The starting design was a 125-residue nanobody directed at a 3-hydroxymyristoyl/3-hydroxydecanoyl-(acyl carrier protein) dehydratase from Methylocaldum. All structures and binding changes described here were computed, not observed in an experiment.

Target sequence: MTTKSHLVSAEQPVFAGHFPGNPILPGVLLLAFARRTLTETYGYPCRIRRIVRQKFLAPVLPSQTVQVECVPTGSDRLPTEVACRFVNQDGVLVAKADFVVEFSS

Starting nanobody: EVQLVESGGGLVQPGGSLRLSCAASGVTFGAQLMGWFRQAPGKGREFVATHTAFDDIGRTNYADSVKGRFTISRDNAGNSVYLQMNSLRAEDTAVYYCLFLQLIEGDEYTLKLYWGQGTQVTVSS

Predicted starting complex, target first:
């Protein structure tokens, strides 16, 4: 199990104008959080190859910290698929996603 | 400084077609999300279409009201985005805004959202 916290900067009014019903903006941020978490955990650059499954449960708001919990599927030293949970500083599950990933070793 | 310039708007009859273009300048990184929103008089901005590029992920999303009629595309450099609009209807009349979102990854994550000035699309007999 791999856990990393990420701070979301409040530099832009995009969060005040966050588009309800359009999770694309939060989705791009969550992809970046997952990629960095996996890269730092396994020590090699990680690319996200495919989204297998993704569910958005709450918006990510400005100045929130998102904790990413990624669990590899299988026992390989460098996983090819991970299940990730995204939790904010208040313990709210904001998203779940399964990714196919690739590490450059 | 990032600048977005839309073009291709105009007056067209119902059932007609238009192609909108948006070119970005001053971008040092490709945008992860590019897209189009529109605003009819007296209404808020409405999602139309987006293209997301992240690692190997390339995804398009469309508002239900435009699915099957509009097609978003972008060039390989990620500096331009296009919206092909077919089978236009009166309710498509609006100012169309180009949107670029750039994710900057440092010690903290910064989202930079850029809007164009808009291009008018009018669908009228």
């Amino acid at each position: 199990m791999t856990t990393k916290s990420h701070l979301v900067s409040a530099e832009q009014p995009v969060f005040a104008g966050h588009f309800p019903g359009n999770p694309i903006l939060p989705g791009v941020l969550l992809l970046a959080f997952a990629r960095r978490t996996l890269t730092e955990t396994y020590g090699y650059p990680c690319r996200i190859r495919r989204i297998v499954r993704q569910k958005f449960l709450a918006p990510v708001l400005p100045s929130q910290t998102v904790q990413v919990e990624c669990v590899p599927t299988g026992s390989d030293r460098l996983p090819t698929e991970v299940a990730c949970r995204f939790v904010n500083q208040d313990g709210v599950l904001v998203a779940k996603a399964d990714f196919v990933v690739e590490f450059s070793s | 400084e990032v600048q977005l310039v839309e073009s291709g708007g105009g007056l067209v009859q119902p059932g007609g077609s238009l192609r909108l273009s948006c070119a970005a300048s001053g971008v040092t990184f490709g945008a992860q999300l590019m897209g189009w929103f529109r605003q009819a008089p007296g209404k808020g901005r409405e999602f139309v279409a987006t293209h997301t590029a992240f690692d190997d992920i390339g995804r398009t999303n469309y508002a239900d009201s435009v699915k099957g009629r509009f097609t978003i595309s972008r060039d390989n450099a990620g500096n331009s985005v296009y919206l092909q609009m077919n089978s236009l209807r009166a309710e498509d009349t609006a100012v169309y805004y180009c949107l670029f979102l750039q994710l900057i990854e440092g010690d903290e994550y910064t989202l930079k959202l850029y809007w164009g000035q808009g291009t008018q699309v009018t669908v009228s007999s």

Numbering runs sequentially along each chain, without an antibody scheme. The nanobody's CDR2 loop sat where a target helix met a strand, with Phe54 and Ile57 against hydrophobic side chains and Asp55 and Asp56 paired with target arginines. CDR3 lay along the helix and reached the target's N-terminal loop, while CDR1 and the framework covered the region around target Phe19, Ile24 and Leu25.

## Mutant 1: Y109I

The Y109I mutant was evaluated, and the predicted verdict was beneficial. In CDR3, Tyr109 had hydrogen-bonded to target His6 and made backbone bonds with Leu7 and Ser9. Isoleucine gave these up but stayed against target Ala32, Phe33 and Arg36, and binder Asp107 gained a backbone hydrogen bond to Arg36. A nonpolar side chain may suit this helix face better. The mutant became the working design.

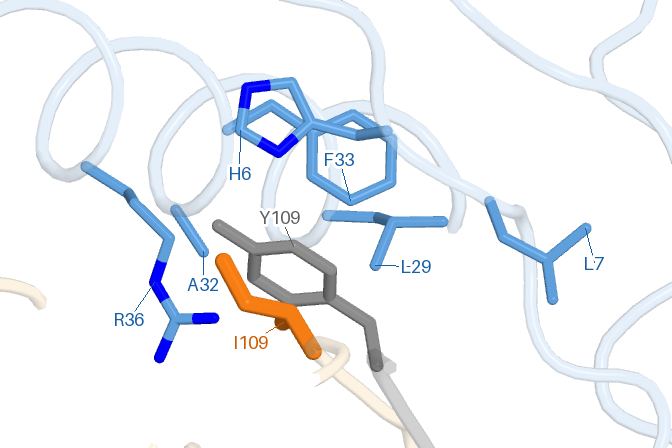
Y109I near target His6, Ala32, Phe33 and Arg36, with the old side chain gray, the new one orange and target residues blue. Each close-up shows one of several predicted models, with close polar atoms joined by dashes; only those that persist from model to model count as bonds in the text.

## Mutant 2: K112Y

One change was made to the binder, K112Y, and predicted binding stayed about level. Lys112 in CDR3 had only grazed target Gln12, and tyrosine only grazed Pro13, suggesting a peripheral position. The change was not kept.

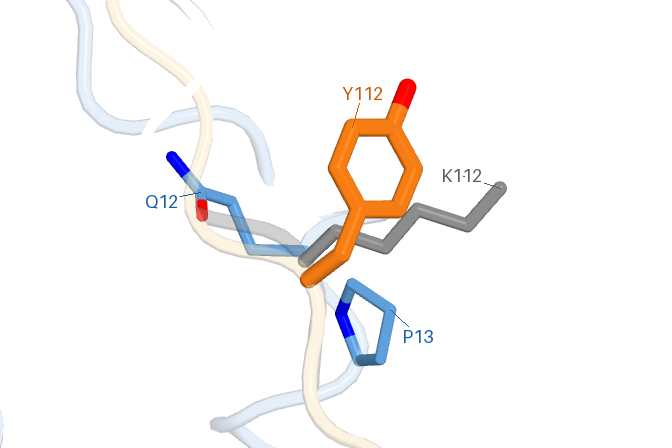
K112Y beside target Gln12 and Pro13.

## Mutant 3: L113I

The computed outcome of L113I for engagement of the target was essentially no change. Both isomers rested against target Val14, so the branching of this CDR3 side chain seemed unimportant. Leucine stayed.

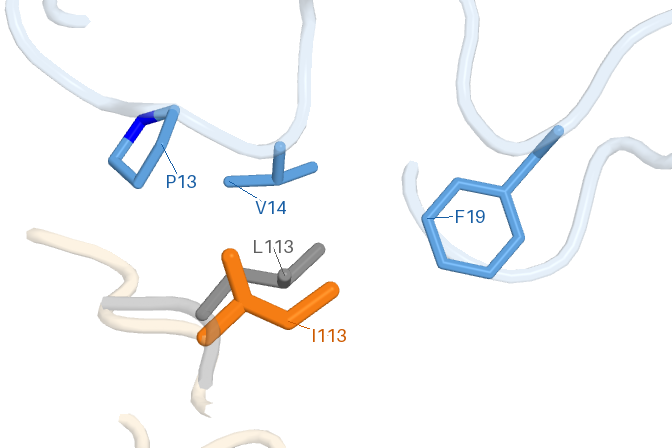
L113I with target Pro13, Val14 and Phe19.

## Mutant 4: D55F+L101F

The binder was changed by D55F+L101F, and a severe predicted impairment followed. Asp55 had formed a salt bridge with target Arg35 and a hydrogen bond to the Ile48 backbone. Phenylalanine could make neither, and moved onto the patch used by binder Phe54, which lost two of its partners. Binder Asp56 also lost its backbone bond to Ile48. In CDR3, Phe101 traded target Val28 for Phe19. The disrupted CDR2 was a plausible cause, and the pair was dropped.

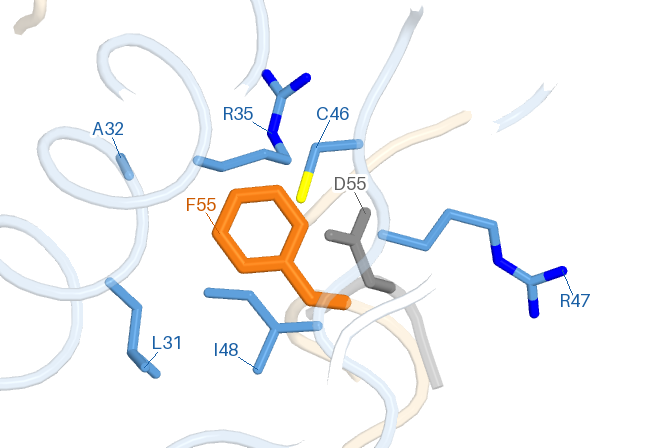
D55F among target Leu31, Ala32, Arg35, Arg47 and Ile48.

## Mutant 5: D55W+E108V

Given D55W+E108V, the binder was expected to bind far worse. Trp55 found no lasting partner, and binder Phe54 and Asp56 again lost interactions with target Ile48. Val108 in CDR3 touched target Leu7 just as glutamate had, which pointed suspicion at position 55. Neither change was kept.

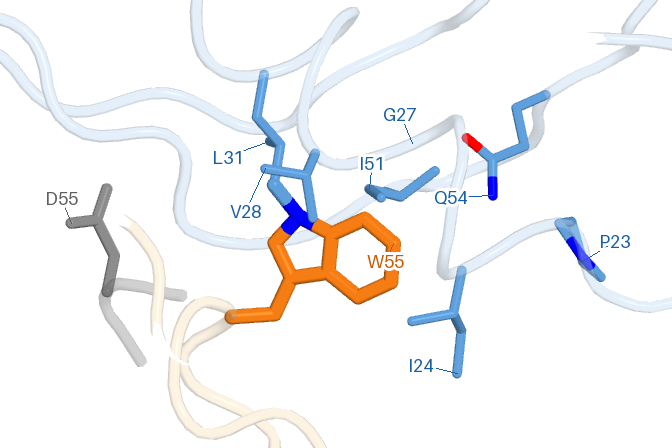
D55W, with the old binder laid onto the new pose, near target Ile24, Val28, Leu31 and Ile51.

## Mutant 6: D55G+I57L

According to the model, D55G+I57L greatly diminished binding. Leu57 kept the isoleucine's contacts with target Leu31, Ile48 and Ile51 and added Arg50. Gly55, however, lost the aspartate's interactions, and the backbone bond from binder Asp56 to target Ile48 vanished again. Since glycine adds no bulk, crowding alone seemed a poor explanation for the losses involving position 55. The pair was discarded.

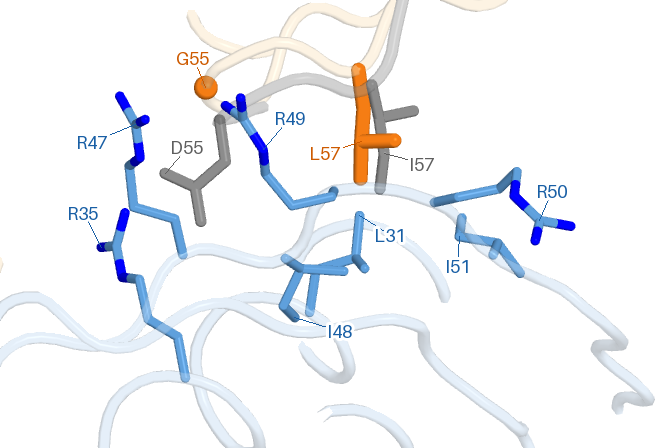
D55G+I57L with target Leu31, Arg35, Arg47, Ile48 and Ile51.

## Mutant 7: I109F

The I109F mutant was assessed, and the predicted effect was inconsequential. Phenylalanine covered the same target Ala32, Phe33 and Arg36. A ring therefore fitted here, hinting that tyrosine's drawback had been its hydroxyl or the arrangement it imposed, more than its size. Isoleucine stayed.

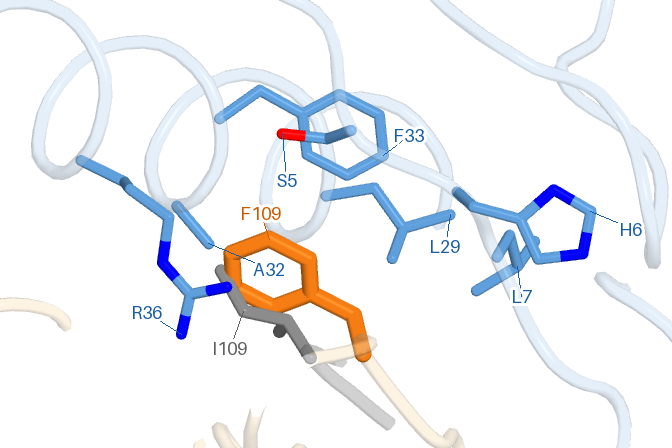
I109F against target Ala32, Phe33 and Arg36.

## Mutant 8: L99F

The next change was L99F, and computed binding hardly moved. Leu99, at the base of CDR3, had made no consistent contact, whereas phenylalanine reached target Phe19. An added aromatic contact was evidently no guarantee of a gain, and the change was set aside.

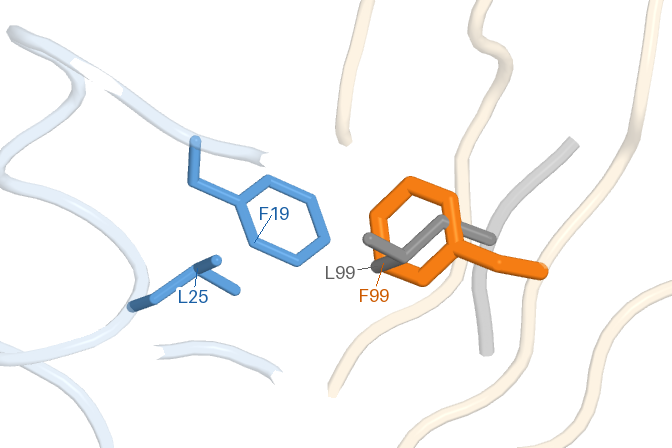
L99F near target Phe19 and Leu25.

## Mutant 9: I57V

For I57V, the predicted outcome was no real difference in binding. The shorter CDR2 side chain let go of target Leu31 and Ile48, kept Ile51 and picked up Arg50. The position appeared to tolerate trimming, but the working design retained isoleucine.

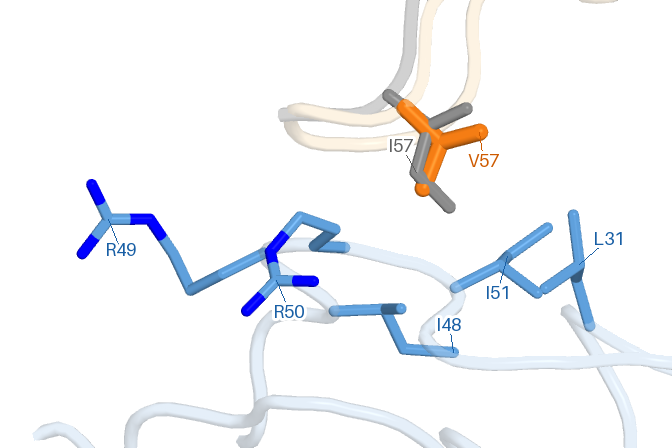
I57V with target Leu31, Ile48, Arg50 and Ile51.

## Mutant 10: F54R+L113E

The binder received F54R+L113E, and predicted binding fell sharply. Phe54 had nestled among target Leu31, Ala32, Arg35 and Ile48. Arginine held none of them, and binder Asp55 lost its salt bridge. Glu113 kept target Val14, bonded to its backbone and also touched Pro13. A positive charge on a greasy patch beside target Arg35 was the likelier problem, though the changes were not separated. Both were dropped.

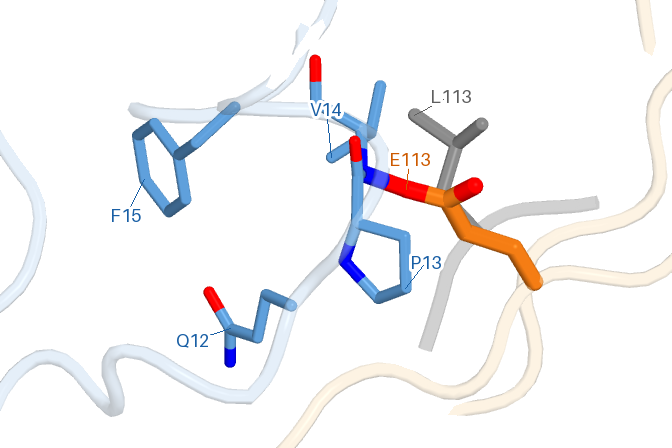
L113E beside target Gln12, Pro13, Val14 and Phe15.

## Mutant 11: D55Y

With D55Y alone, the binder was expected to bind much worse. Tyrosine merely brushed target Arg35, and the salt bridge and hydrogen bond disappeared. Binder Asp56 lost its backbone bond to target Ile48, and Ile57 came off Leu31. This mutant isolated position 55, suggesting that the small carboxylate both paired with the target and held its neighbors in place. Aspartate stayed.

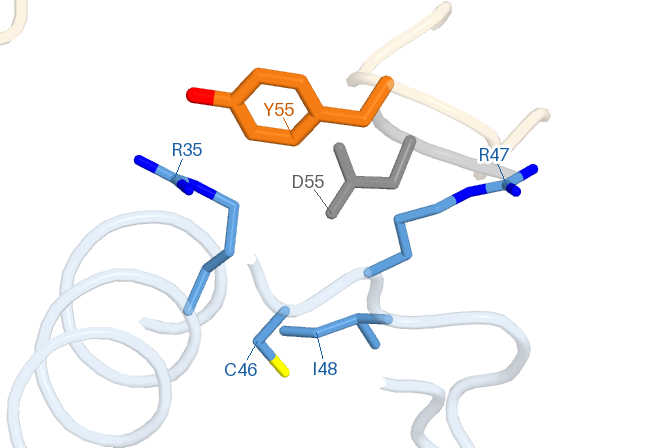
D55Y near target Arg35, Cys46, Arg47 and Ile48.

## Mutant 12: F54Q+L101I

The model indicated that F54Q+L101I likely diminished binding. Gln54 kept target Leu31 and hydrogen-bonded to the Val28 backbone, but gave up Ala32, Arg35 and Ile48. Ile101 shifted from target Val28 to Leu25. A polar side chain probably could not replace the ring's broad coverage, although position 101 may have contributed. The pair was not kept.

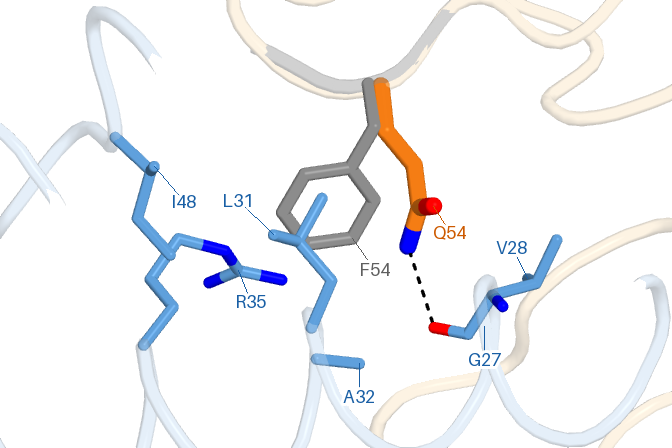
F54Q among target Val28, Leu31, Ala32, Arg35 and Ile48.

## Mutant 13: T52L+L111G

The T52L+L111G mutant was evaluated, and the predicted verdict was beneficial. In CDR2, Thr52 had only skimmed target Val28, while leucine made a full hydrophobic contact. In CDR3, Gly111 surrendered the leucine's contacts with target Val14 and Leu29, retaining faint touches on Glu11 and Leu29. Better coverage of Val28 or a more pliable CDR3 could explain the gain, but neither change was tried alone. Both entered the working design.

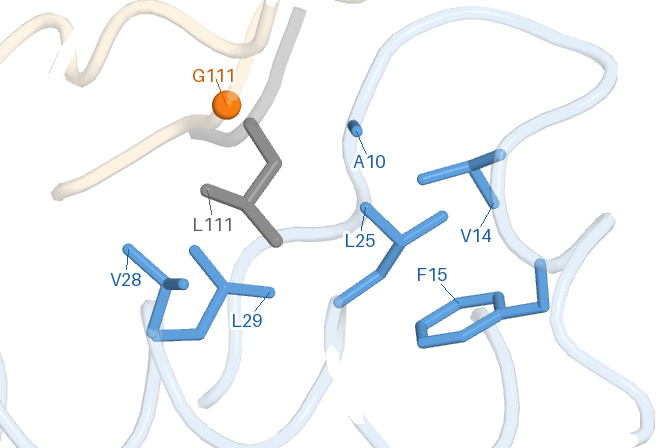
L111G near target Val14, Phe15, Leu25 and Leu29.

## Mutant 14: E108P

A single change, E108P, left predicted binding much as it was. Glu108 had lightly touched target Arg36, and proline lightly touched Ser9. Binder Asp107 lost its backbone bond to Arg36 at no evident cost, so that bond seemed dispensable. Glutamate stayed.

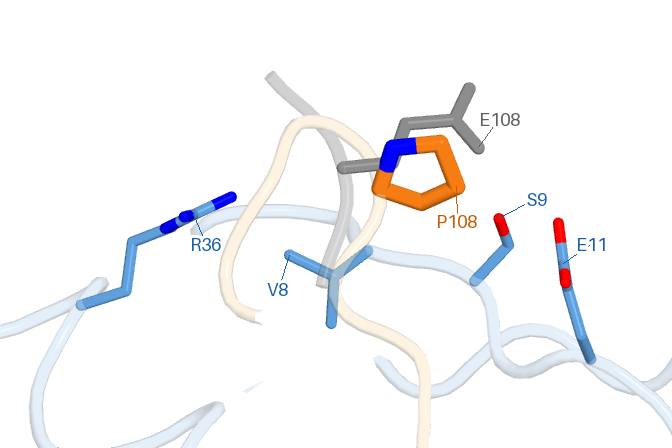
E108P near target Ser9, Glu11 and Arg36.

## Mutant 15: L113I

The computed outcome of L113I in the updated working design was again no appreciable change. Leu113 now touched both target Val14 and Leu25, and isoleucine kept only Val14. The extra contact apparently mattered little, and the change was not adopted.

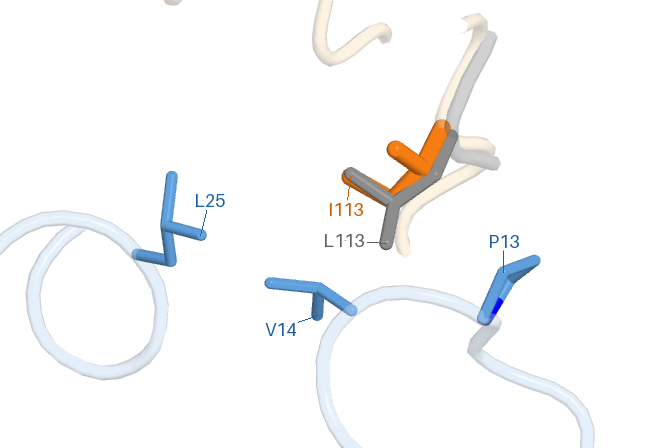
L113I with target Pro13, Val14 and Leu25.

## Mutant 16: D56E+I57V

The binder was changed by D56E+I57V, with no net predicted effect. Asp56 had bridged target Arg47 and Arg49. Glutamate kept the Arg49 bridge and the backbone bond to Ile48, but lost Arg47 and approached the like-charged target Glu102. Val57 exchanged target Leu31 for Arg50. Preserving the charge and backbone pairing may have sufficed. Neither change was carried forward.

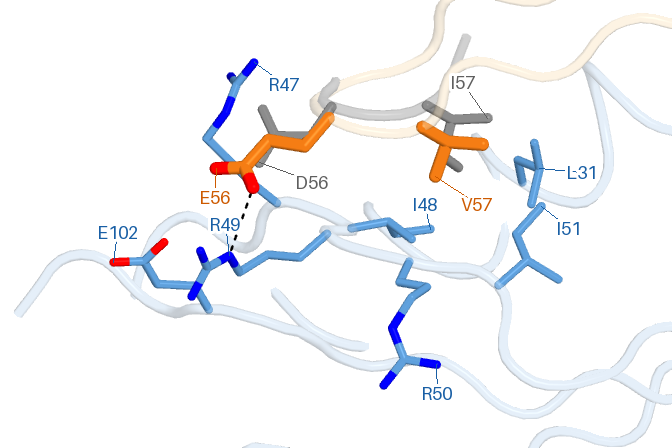
D56E+I57V with target Arg47, Ile48, Arg49, Ile51 and Glu102.

## Mutant 17: I57V+L103I

Given I57V+L103I, the binder was expected to bind about equally well. Val57 again swapped target Leu31 for Arg50, while Ile103 in CDR3 kept Val28 and traded Ala32 for Leu29. Both remained aliphatic groups on a largely hydrophobic surface, which may explain the tolerance. The working design stood.

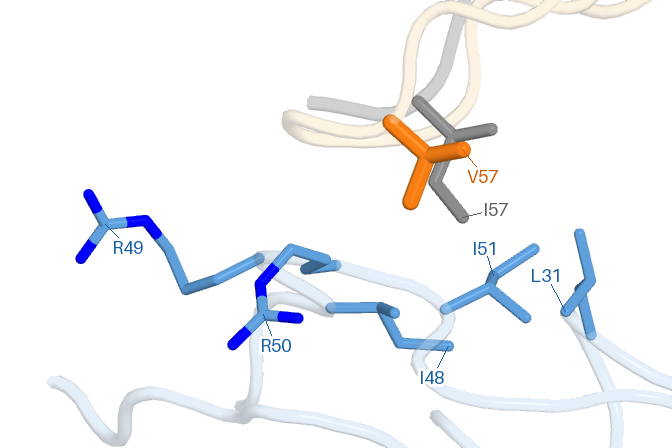
I57V with target Leu31, Ile48, Arg50 and Ile51.

## Mutant 18: L113V

By the model's account, L113V likely had little effect on binding. The shorter valine lost both target Val14 and Leu25, further suggesting that this position contributed little. Leucine was retained.

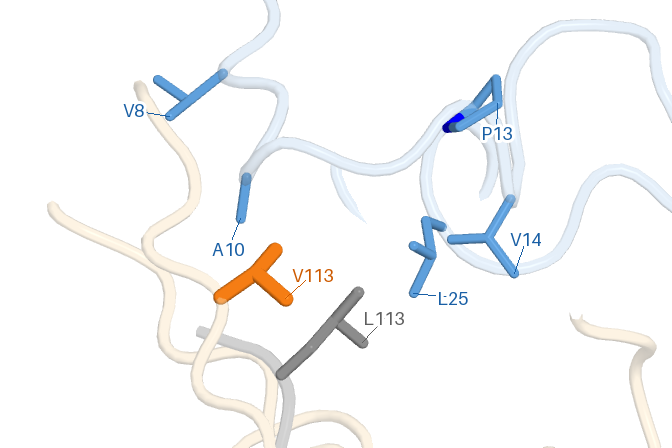
L113V near target Pro13, Val14 and Leu25.

## Mutant 19: G106Q+I109W

The G106Q+I109W mutant was assessed, and the predicted verdict was strongly detrimental. Gly106 had made a backbone hydrogen bond to target Arg36, which glutamine only grazed. Trp109 kept target Ala32, Phe33 and Arg36, but binder Leu103 lost Ala32. The CDR3 loop may have needed glycine's flexibility, or tryptophan may have been too large; the contacts could not distinguish these explanations. The pair was dropped.

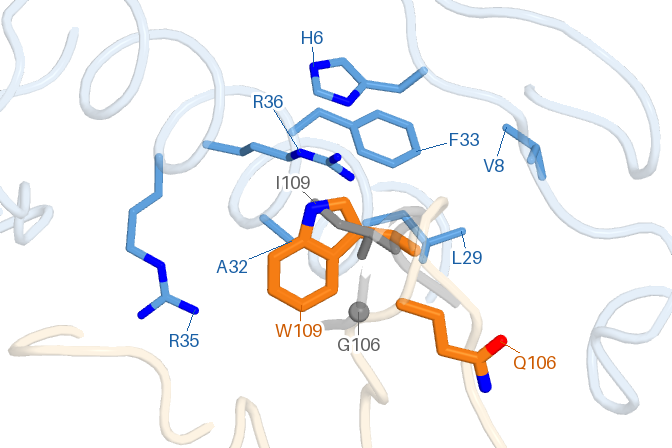
G106Q+I109W near target Ala32, Phe33, Arg35 and Arg36.

## The final design

The best design was mutant 13, carrying T52L+Y109I+L111G. It was predicted to bind better than the start, and its modelled interface was confident.

Final nanobody: EVQLVESGGGLVQPGGSLRLSCAASGVTFGAQLMGWFRQAPGKGREFVATHLAFDDIGRTNYADSVKGRFTISRDNAGNSVYLQMNSLRAEDTAVYYCLFLQLIEGDEITGKLYWGQGTQVTVSS

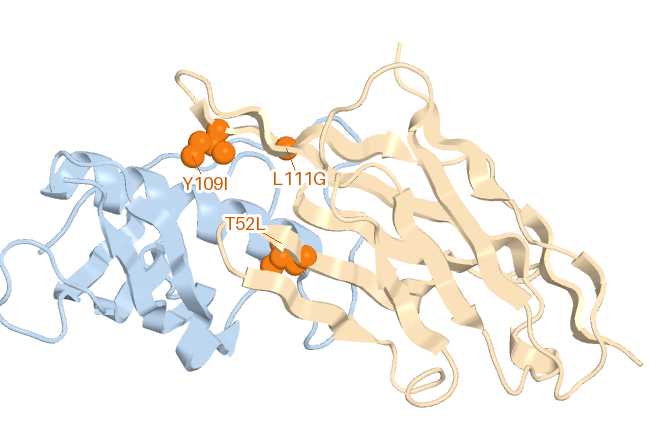
The final complex, with the target pale blue, the binder pale orange and side chains differing from the start as orange spheres.

The predictions favored an acidic and hydrophobic CDR2 at the target's helix and strand junction. Binder Asp55, facing target Arg35 and the Ile48 backbone, had the clearest support, since every mutant replacing it fared far worse. Beside it, the models favored phenylalanine at 54, an acid at 56 for target Arg49, and an aliphatic side chain at 57 near target Ile51.

Along the helix, they favored isoleucine or phenylalanine at binder position 109 over tyrosine, and leucine at 52 against target Val28 together with glycine at 111. Single changes at binder positions 99, 108, 112 and 113 made little predicted difference. The main thing to avoid was removing the Asp55 carboxylate, followed, on the weaker evidence of paired changes, by polar or positive residues at 54 and added bulk at 106 and 109 together.